# Nanobody substitutions on the helical face of a Janthinobacterium HPt protein

The surface covered by this nanobody was a mostly helical patch, with aromatic and small nonpolar side chains among polar and charged ones. It belonged to an HPt domain-containing protein from Janthinobacterium sp. AD80, and the sequence used may be just one domain of it. All structures and changes in binding came from computation, not from measurement.

Target sequence: MFGEDRLVQGEILALFVAETRDRLAGIAHALRYARMASARVLEQEIFDTSTALGLVQLRQLSGAAVHASFNNDIEAQRRLHADLLMALEVLSSAVTQLQQPQLYEDRRRDTESQR

Starting nanobody: QVQLQESGGGLVQAGGSLTLSCAVSGLTFDDYTMGWFRQAPGKEREFVAAILGDSDYTYYTDSVKGRFTISRDNAKNTVFLQMNSLKPEDTAVYYCAALDLYYVGPLDTADYYDYWGQGTQVTVSS

Numbering runs sequentially along each chain, without an antibody scheme. In the starting model, the binder's CDR2 lay over target residues Ala64, Ala68 and Asn71, while CDR3 reached Phe47, Val66 and Phe70. Both loops touched the target's His67. Each trial altered the template, meaning the best nanobody up to that point.

## CDR2 and CDR3 on either side of His67

Trial 1 combined Y57W with Y103I and was predicted to weaken binding. The binder's Tyr57, in CDR2, had rested on target Ala64, His67, Ala68 and Ala76 and hydrogen bonded to Asn71 and Asp73. Its Tyr103, in CDR3, had met target His67 through packing and a backbone hydrogen bond. The variant had no reliable docked model. Tryptophan is larger and lacks the hydroxyl, so it may have fitted poorly, but either substitution could have been responsible.

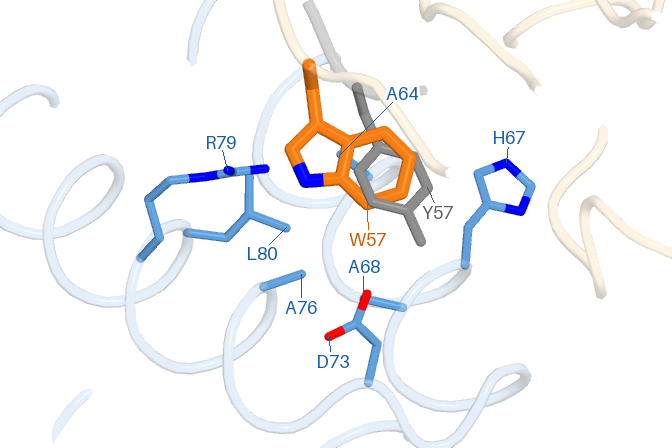
Y57W near target Ala64, His67, Ala68 and Asp73, with the old side chain gray, the new one orange and the target's residues blue. Here and below, any dashes link polar atoms that lie close in one sampled model; some don't hold up in repeat predictions, and the text doesn't count them.

Trial 2 introduced L52F, L101D and V104L, which together were predicted to strengthen binding greatly. In CDR2, Phe52 kept leucine's contacts with target Ala64 and His67 and added Gln60 and Gly63. In CDR3, Leu104 kept valine's contacts with target Phe47 and Val66 and added Gly63 and His67. Glycine leaves a helix surface exposed, and the larger hydrophobic side chains probably covered that space better. The binder's Asp101 only grazed the target, and its Tyr103 lost its hold on His67. This variant became the template.

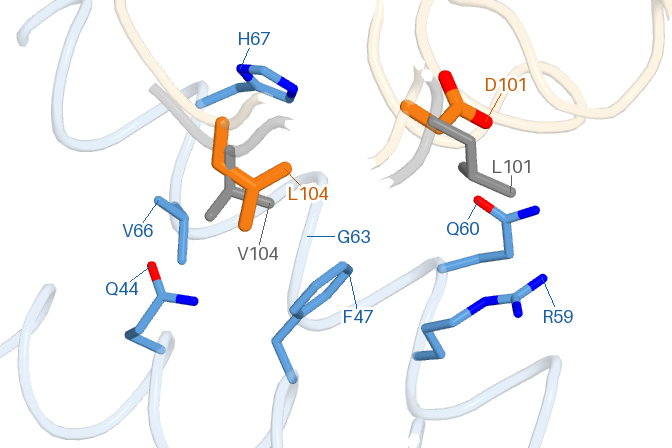
V104L and L101D with target Phe47, Arg59, Gln60, Gly63, Val66 and His67.

Predicted binding weakened sharply in trial 3, with Y57F, L104D and P106D. No dependable pose emerged. The binder's Leu104 had sat against target Phe47 and Val66, and its Pro106 against Phe70, so aspartates there would have pressed charges onto nonpolar surfaces, a likely cost. Phe57 also lacked the hydroxyl suited to the target's Asn71 and Asp73.

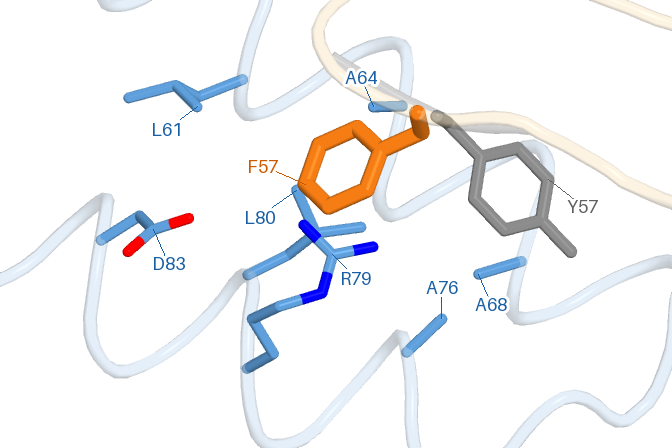
Y57F laid onto the earlier design's pose, near target Ala64, Ala68, Ala76 and Leu80.

Y57G and L104Y, paired in trial 4, were also predicted to weaken binding greatly, and the complex could not be modelled with confidence. Glycine removed the whole ring that had covered target Ala64, Ala68 and Ala76. Tyrosine may have been too bulky for leucine's place between target Phe47 and His67.

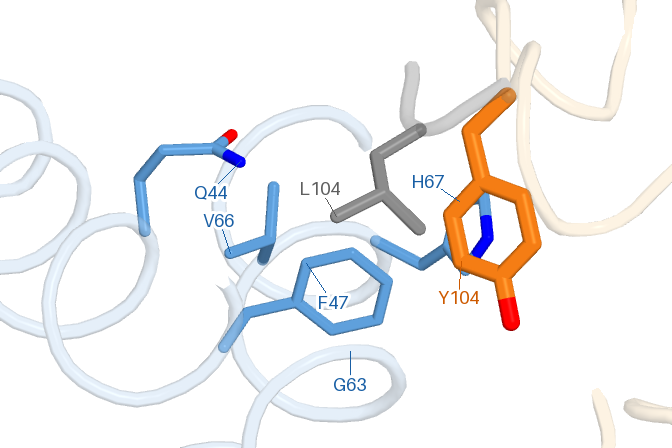
L104Y laid onto the earlier design's pose, among target Phe47, Gly63, Val66 and His67.

## Around Gln60 and Arg59

Trial 5 made F52Y and L107Q, and the prediction was weaker binding. The binder's Tyr52 touched the same target residues as phenylalanine, with no hydrogen bond for its added hydroxyl. In CDR3, Gln107 still leaned on target His67 but lacked the backbone hydrogen bond that Leu107 had made to Asn71. Either the unpaired hydroxyl or that lost bond might account for the decline.

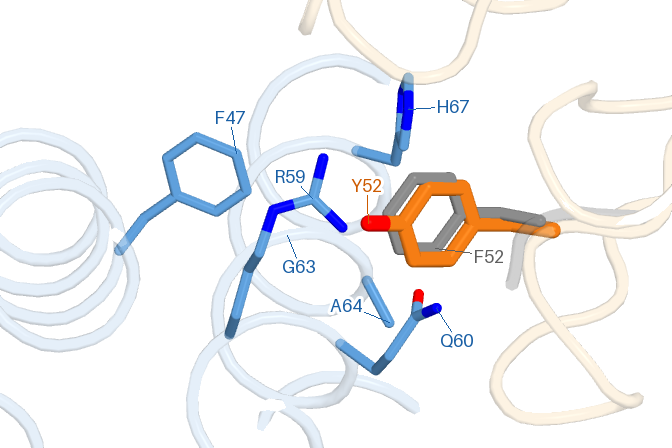
F52Y beside target Gln60, Gly63, Ala64 and His67.

In trial 6, D101L and Y103L were predicted to strengthen binding. Both CDR3 positions stayed peripheral, with residue 101 brushing target Phe47 and Gln60 and residue 103 brushing His67. Between them, the binder's Tyr102 gained a hydrogen bond to target Arg59, so the pair may have helped by settling the loop. Both leucines entered the template, returning position 101 to its starting identity.

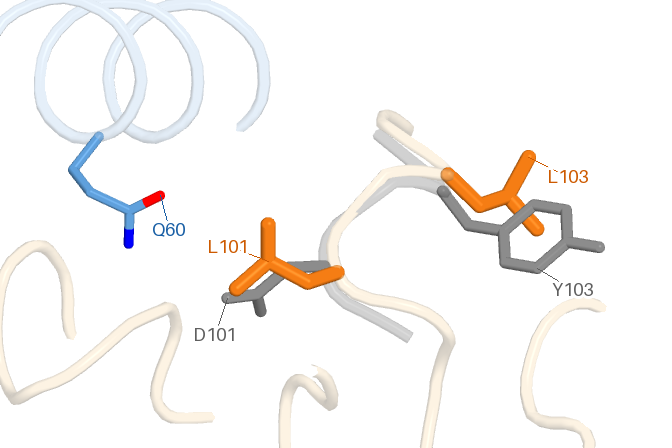
D101L and Y103L, with target Gln60.

The set in trial 7, D56G, L101K and L103I, was predicted to weaken binding. Gly56 gave up the light CDR2 contacts that aspartate had made around target Gln60 and Ala64, while Ile103 remained marginal. Lys101 placed a positive charge near the target's Arg59, where repulsion was plausible. The binder's Asp54 picked up a salt bridge to Arg59 and contacts with Gln60, but its Phe52 slipped off Gln60 and its Tyr57 stopped packing against Asp73.

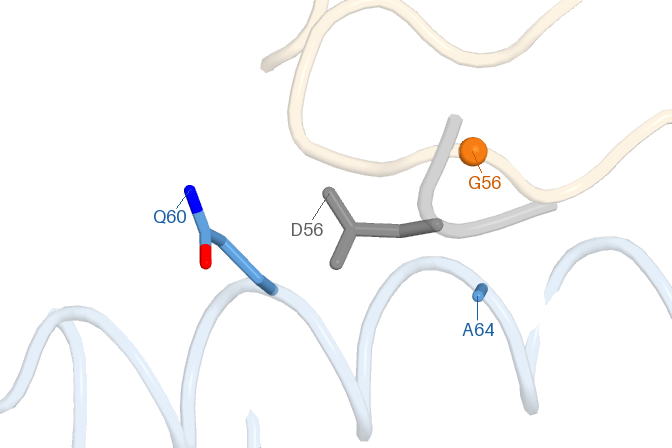
D56G near target Gln60 and Ala64.

## From the Gly63 surface to Asn71

A large weakening of binding was predicted for trial 8, which brought together F52W, Y59N and L107F. No trustworthy pose was found. The binder's Phe52 and Leu107 had both bordered target His67, and enlarging them together may have crowded it. Asparagine at CDR2 position 59 also removed the ring that had lain against target Asn71.

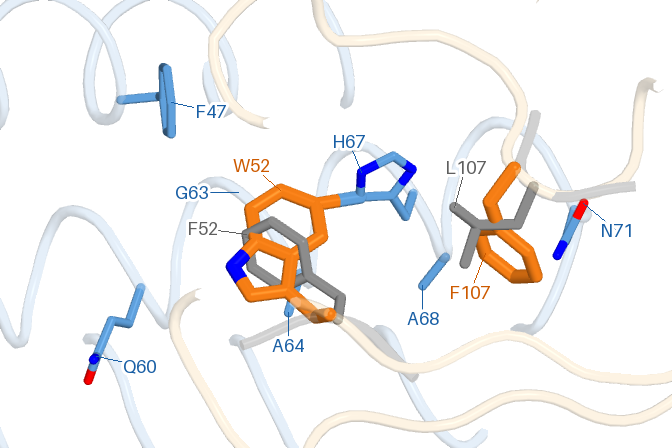
F52W and L107F with target Gln60, Gly63, Ala64, His67 and Asn71.

Trial 9 tried Y57F, L104I and D108N, and predicted binding was much weaker, again without a credible pose. The binder's Asp108 had made no lasting target contact, which cast more suspicion on the other changes. Phe57 could not reproduce tyrosine's side-chain hydrogen bonding at target Asn71 and Asp73. Isoleucine branches closer to the backbone than leucine and may have fitted the Gly63 surface less well.

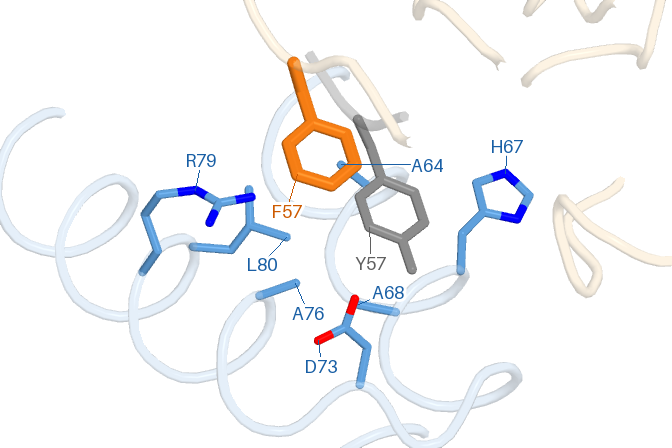
Y57F near target Ala64, His67, Ala68, Asp73 and Ala76.

Trial 10 was the single reversion F52L, predicted to weaken binding. Leucine retained target Ala64 and His67 but no longer reached Gln60 or Gly63. Extra packing elsewhere, from the binder's Asp54 on Gln60 and Tyr102 on Arg59, did not compensate. Because this substitution stood alone, it supported a real role for Phe52 in the predicted gain of trial 2, probably through broader coverage of the helix.

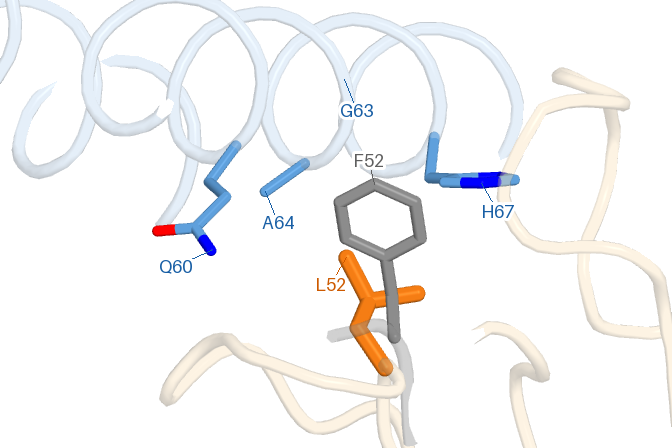
F52L against target Gln60, Gly63, Ala64 and His67.

With Y59A, Y102P and L104I, trial 11 was predicted to weaken binding heavily. The binder's Tyr102 had lain against target Phe47 and Thr51 and hydrogen bonded to Arg59. Proline could offer neither that reach nor that hydroxyl, and it would have constrained CDR3. Ala59 removed the ring beside target Asn71, and Ile104 reshaped the contact with Phe47 and Val66. The docking was too uncertain to separate these possibilities.

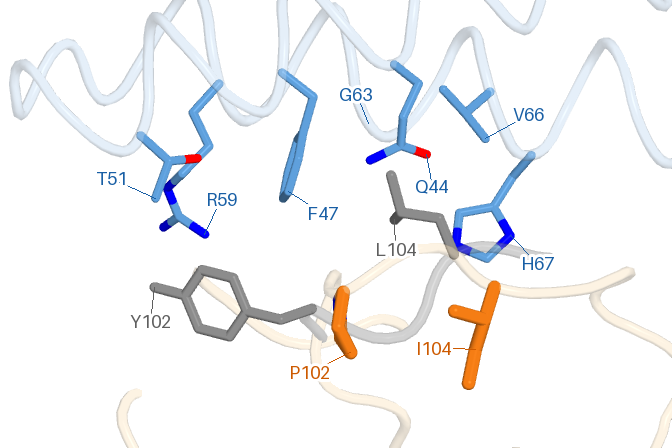
L104I and Y102P with target Phe47, Thr51, Arg59, Gly63, Val66 and His67.

Trial 12 changed a run of CDR3 with L104V, G105T and P106A, and binding was predicted to weaken greatly. Val104 kept target Phe47 and Val66 but fell short of Gly63 and His67. Ala106 only skimmed target Phe70 and Asn71, whereas proline had sat firmly on Phe70. Thr105 preserved the backbone hydrogen bond to target His67. The decline was consistent with reduced hydrophobic packing, although replacing glycine and proline could also have strained the turn.

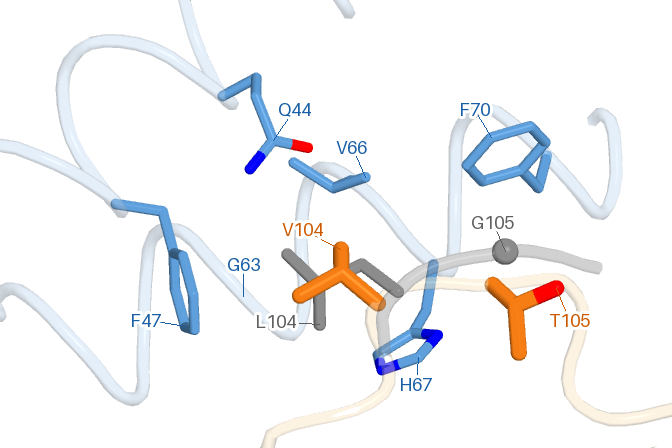
L104V and G105T with target Phe47, Gly63, Val66, His67 and Phe70.

The pair in trial 13, Y57L and L107I, gave much weaker predicted binding and no convincing pose. Leucine at 57 remained hydrophobic but offered neither a flat ring for the target's alanines nor a polar tip for Asp73. Isoleucine at 107 may have disturbed a segment that had touched target His67 and hydrogen bonded to Asn71.

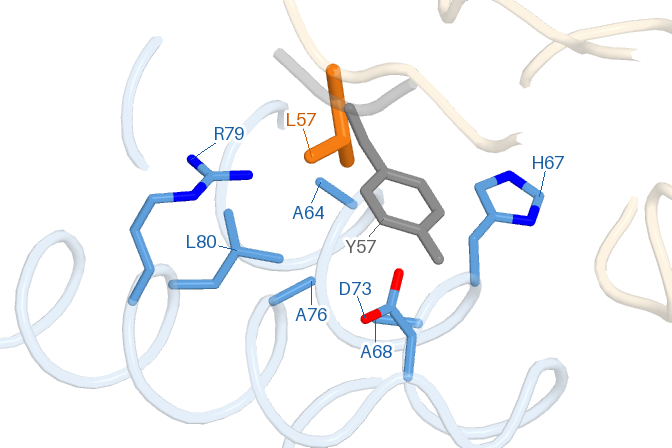
Y57L laid onto the earlier design's pose, near target Ala64, His67, Ala68, Asp73 and Ala76.

For trial 14, the CDR2 substitutions G53N and Y59R were predicted to weaken binding substantially. Asn53 barely reached target Gln60, much like glycine. Arg59 of the binder still lay against target Asn71 but formed no salt bridge with nearby Asp73. The binder's Leu107 lost its backbone hydrogen bond to Asn71, though so modest a contact change did not fully explain the size of the drop.

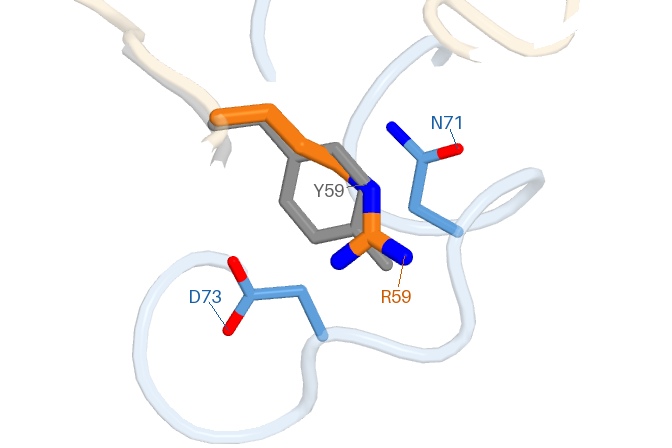
Y59R beside target Asn71 and Asp73.

## The flanks of CDR3 and the Phe70 edge

L99A, alone in trial 15, was predicted to strengthen binding. Neither leucine nor alanine at this early CDR3 position made steady contact with the target. Elsewhere, the binder's Asp56 gained packing on target Gln60 and its Tyr102 on Arg59, while its Tyr57 lost the hydrogen bond to Asn71. The benefit was presumably indirect, perhaps because the smaller side chain let the loops seat differently. Ala99 was carried into the template.

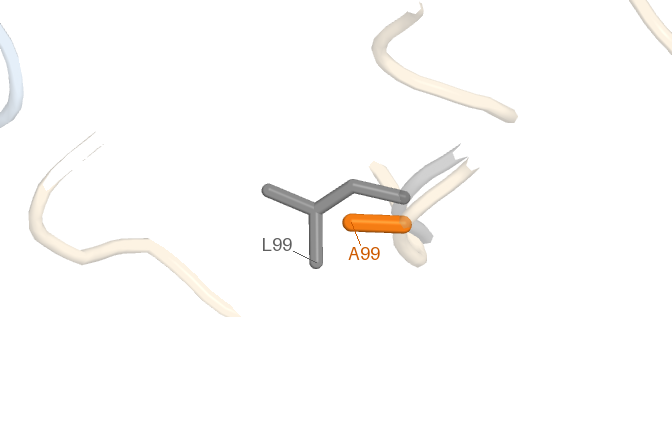
L99A, with no target residue close enough to be drawn.

Trial 16 applied Y59N, P106Y and D108T, for a steep fall in predicted binding and no reliable pose. The binder's Tyr59 had by then covered both Asn71 and Asp73 of the target, and asparagine was probably too short to do so. Tyr106 replaced the compact, rigid proline on target Phe70 and may have upset the turn. Asp108 of the binder had only grazed Asn71.

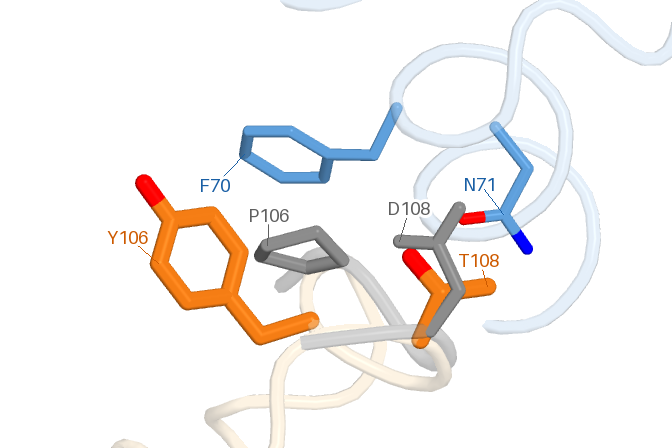
P106Y and D108T laid onto the earlier design's pose, beside target Phe70 and Asn71.

On its own, Y112A in trial 17 was predicted to weaken binding greatly. This tyrosine, late in CDR3, had rested against target His67, and alanine made no steady contact. The binder also lost the hydrogen bonds from its Asp56 to Gln60 and its Leu107 to Asn71, along with its Tyr59 packing on Asp73. Its Tyr57 regained the bond to Asn71 without rescuing the result. Such scattered losses suggested that the Tyr112 ring helped support the loops as well as touching His67.

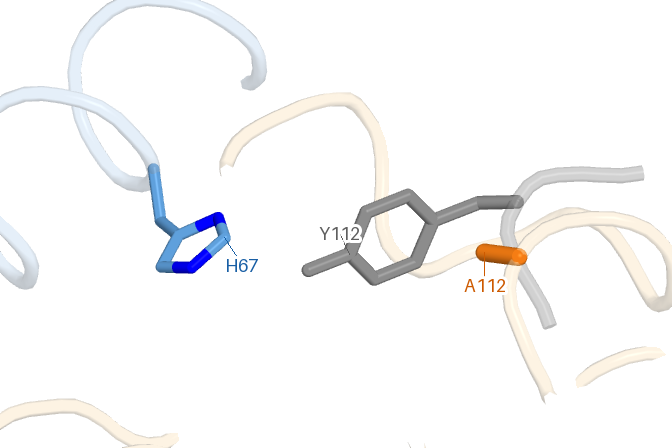
Y112A near target His67.

Y59F, G105W and Y112D made up trial 18, which was predicted to weaken binding severely and could not be docked with confidence. Asp112 removed the ring whose loss had already been costly in trial 17. Trp105 added great bulk where the binder's backbone had approached target His67 closely enough to hydrogen bond. Phe59 dropped a hydroxyl beside target Asn71 and Asp73, with an unknown effect of its own.

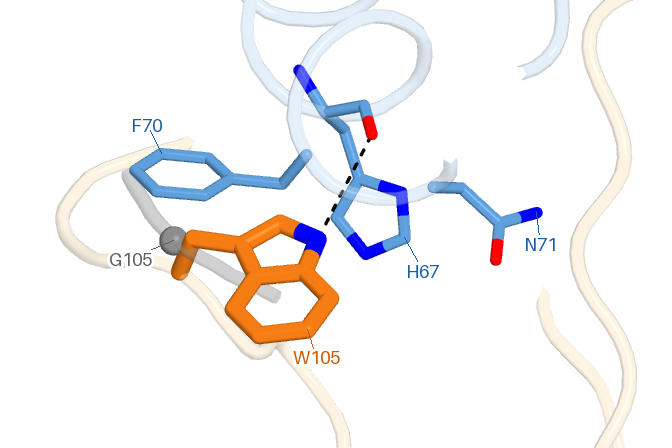
G105W with target His67, Phe70 and Asn71.

## The interface as a whole

The best design was the one from trial 15, which differed from the start by L52F, L99A, Y103L and V104L. Its interface was modelled confidently, and it was predicted to bind much more strongly than the starting nanobody.

Best design: QVQLQESGGGLVQAGGSLTLSCAVSGLTFDDYTMGWFRQAPGKEREFVAAIFGDSDYTYYTDSVKGRFTISRDNAKNTVFLQMNSLKPEDTAVYYCAAADLYLLGPLDTADYYDYWGQGTQVTVSS

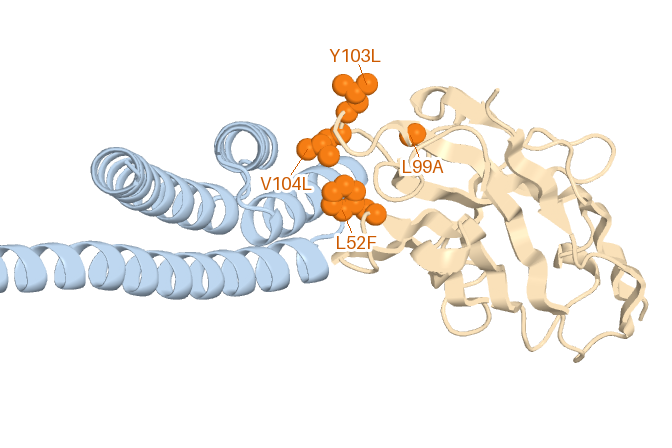
The whole final complex, with the target pale blue, the binder pale orange and side chains that differ from the start as orange spheres.

The predictions favored surrounding the target's His67 and covering the small residues beside it. In the binder, that meant phenylalanine at 52 over target Gly63 and Ala64, leucine at 104 against Phe47 and Val66, and an aromatic ring at 112. The binder's Gly105, Pro106 and Leu107 supplied packing on Phe70 and backbone hydrogen bonds to His67 and Asn71. Away from direct contact, alanine was preferred to leucine at 99.

Toward the polar edges, the predictions favored binder tyrosines: Tyr57 across the target's alanines with a hydrogen bond to Asp73, Tyr59 against Asn71 and Asp73, and Tyr102 on Phe47 and Thr51 with a hydrogen bond to Arg59. The binder's Asp56 added a hydrogen bond to target Gln60. Every variant replacing one of those tyrosines fared worse, though always alongside other substitutions.

The clearest things to avoid, by these predictions, were shrinking binder position 52 to leucine and removing the ring at 112, each tested alone. Combined trials also argued, less directly, against charges on the target's Phe47 and Phe70, a positive residue near its Arg59, extra bulk around its His67, and valine or isoleucine in place of the binder's Leu104.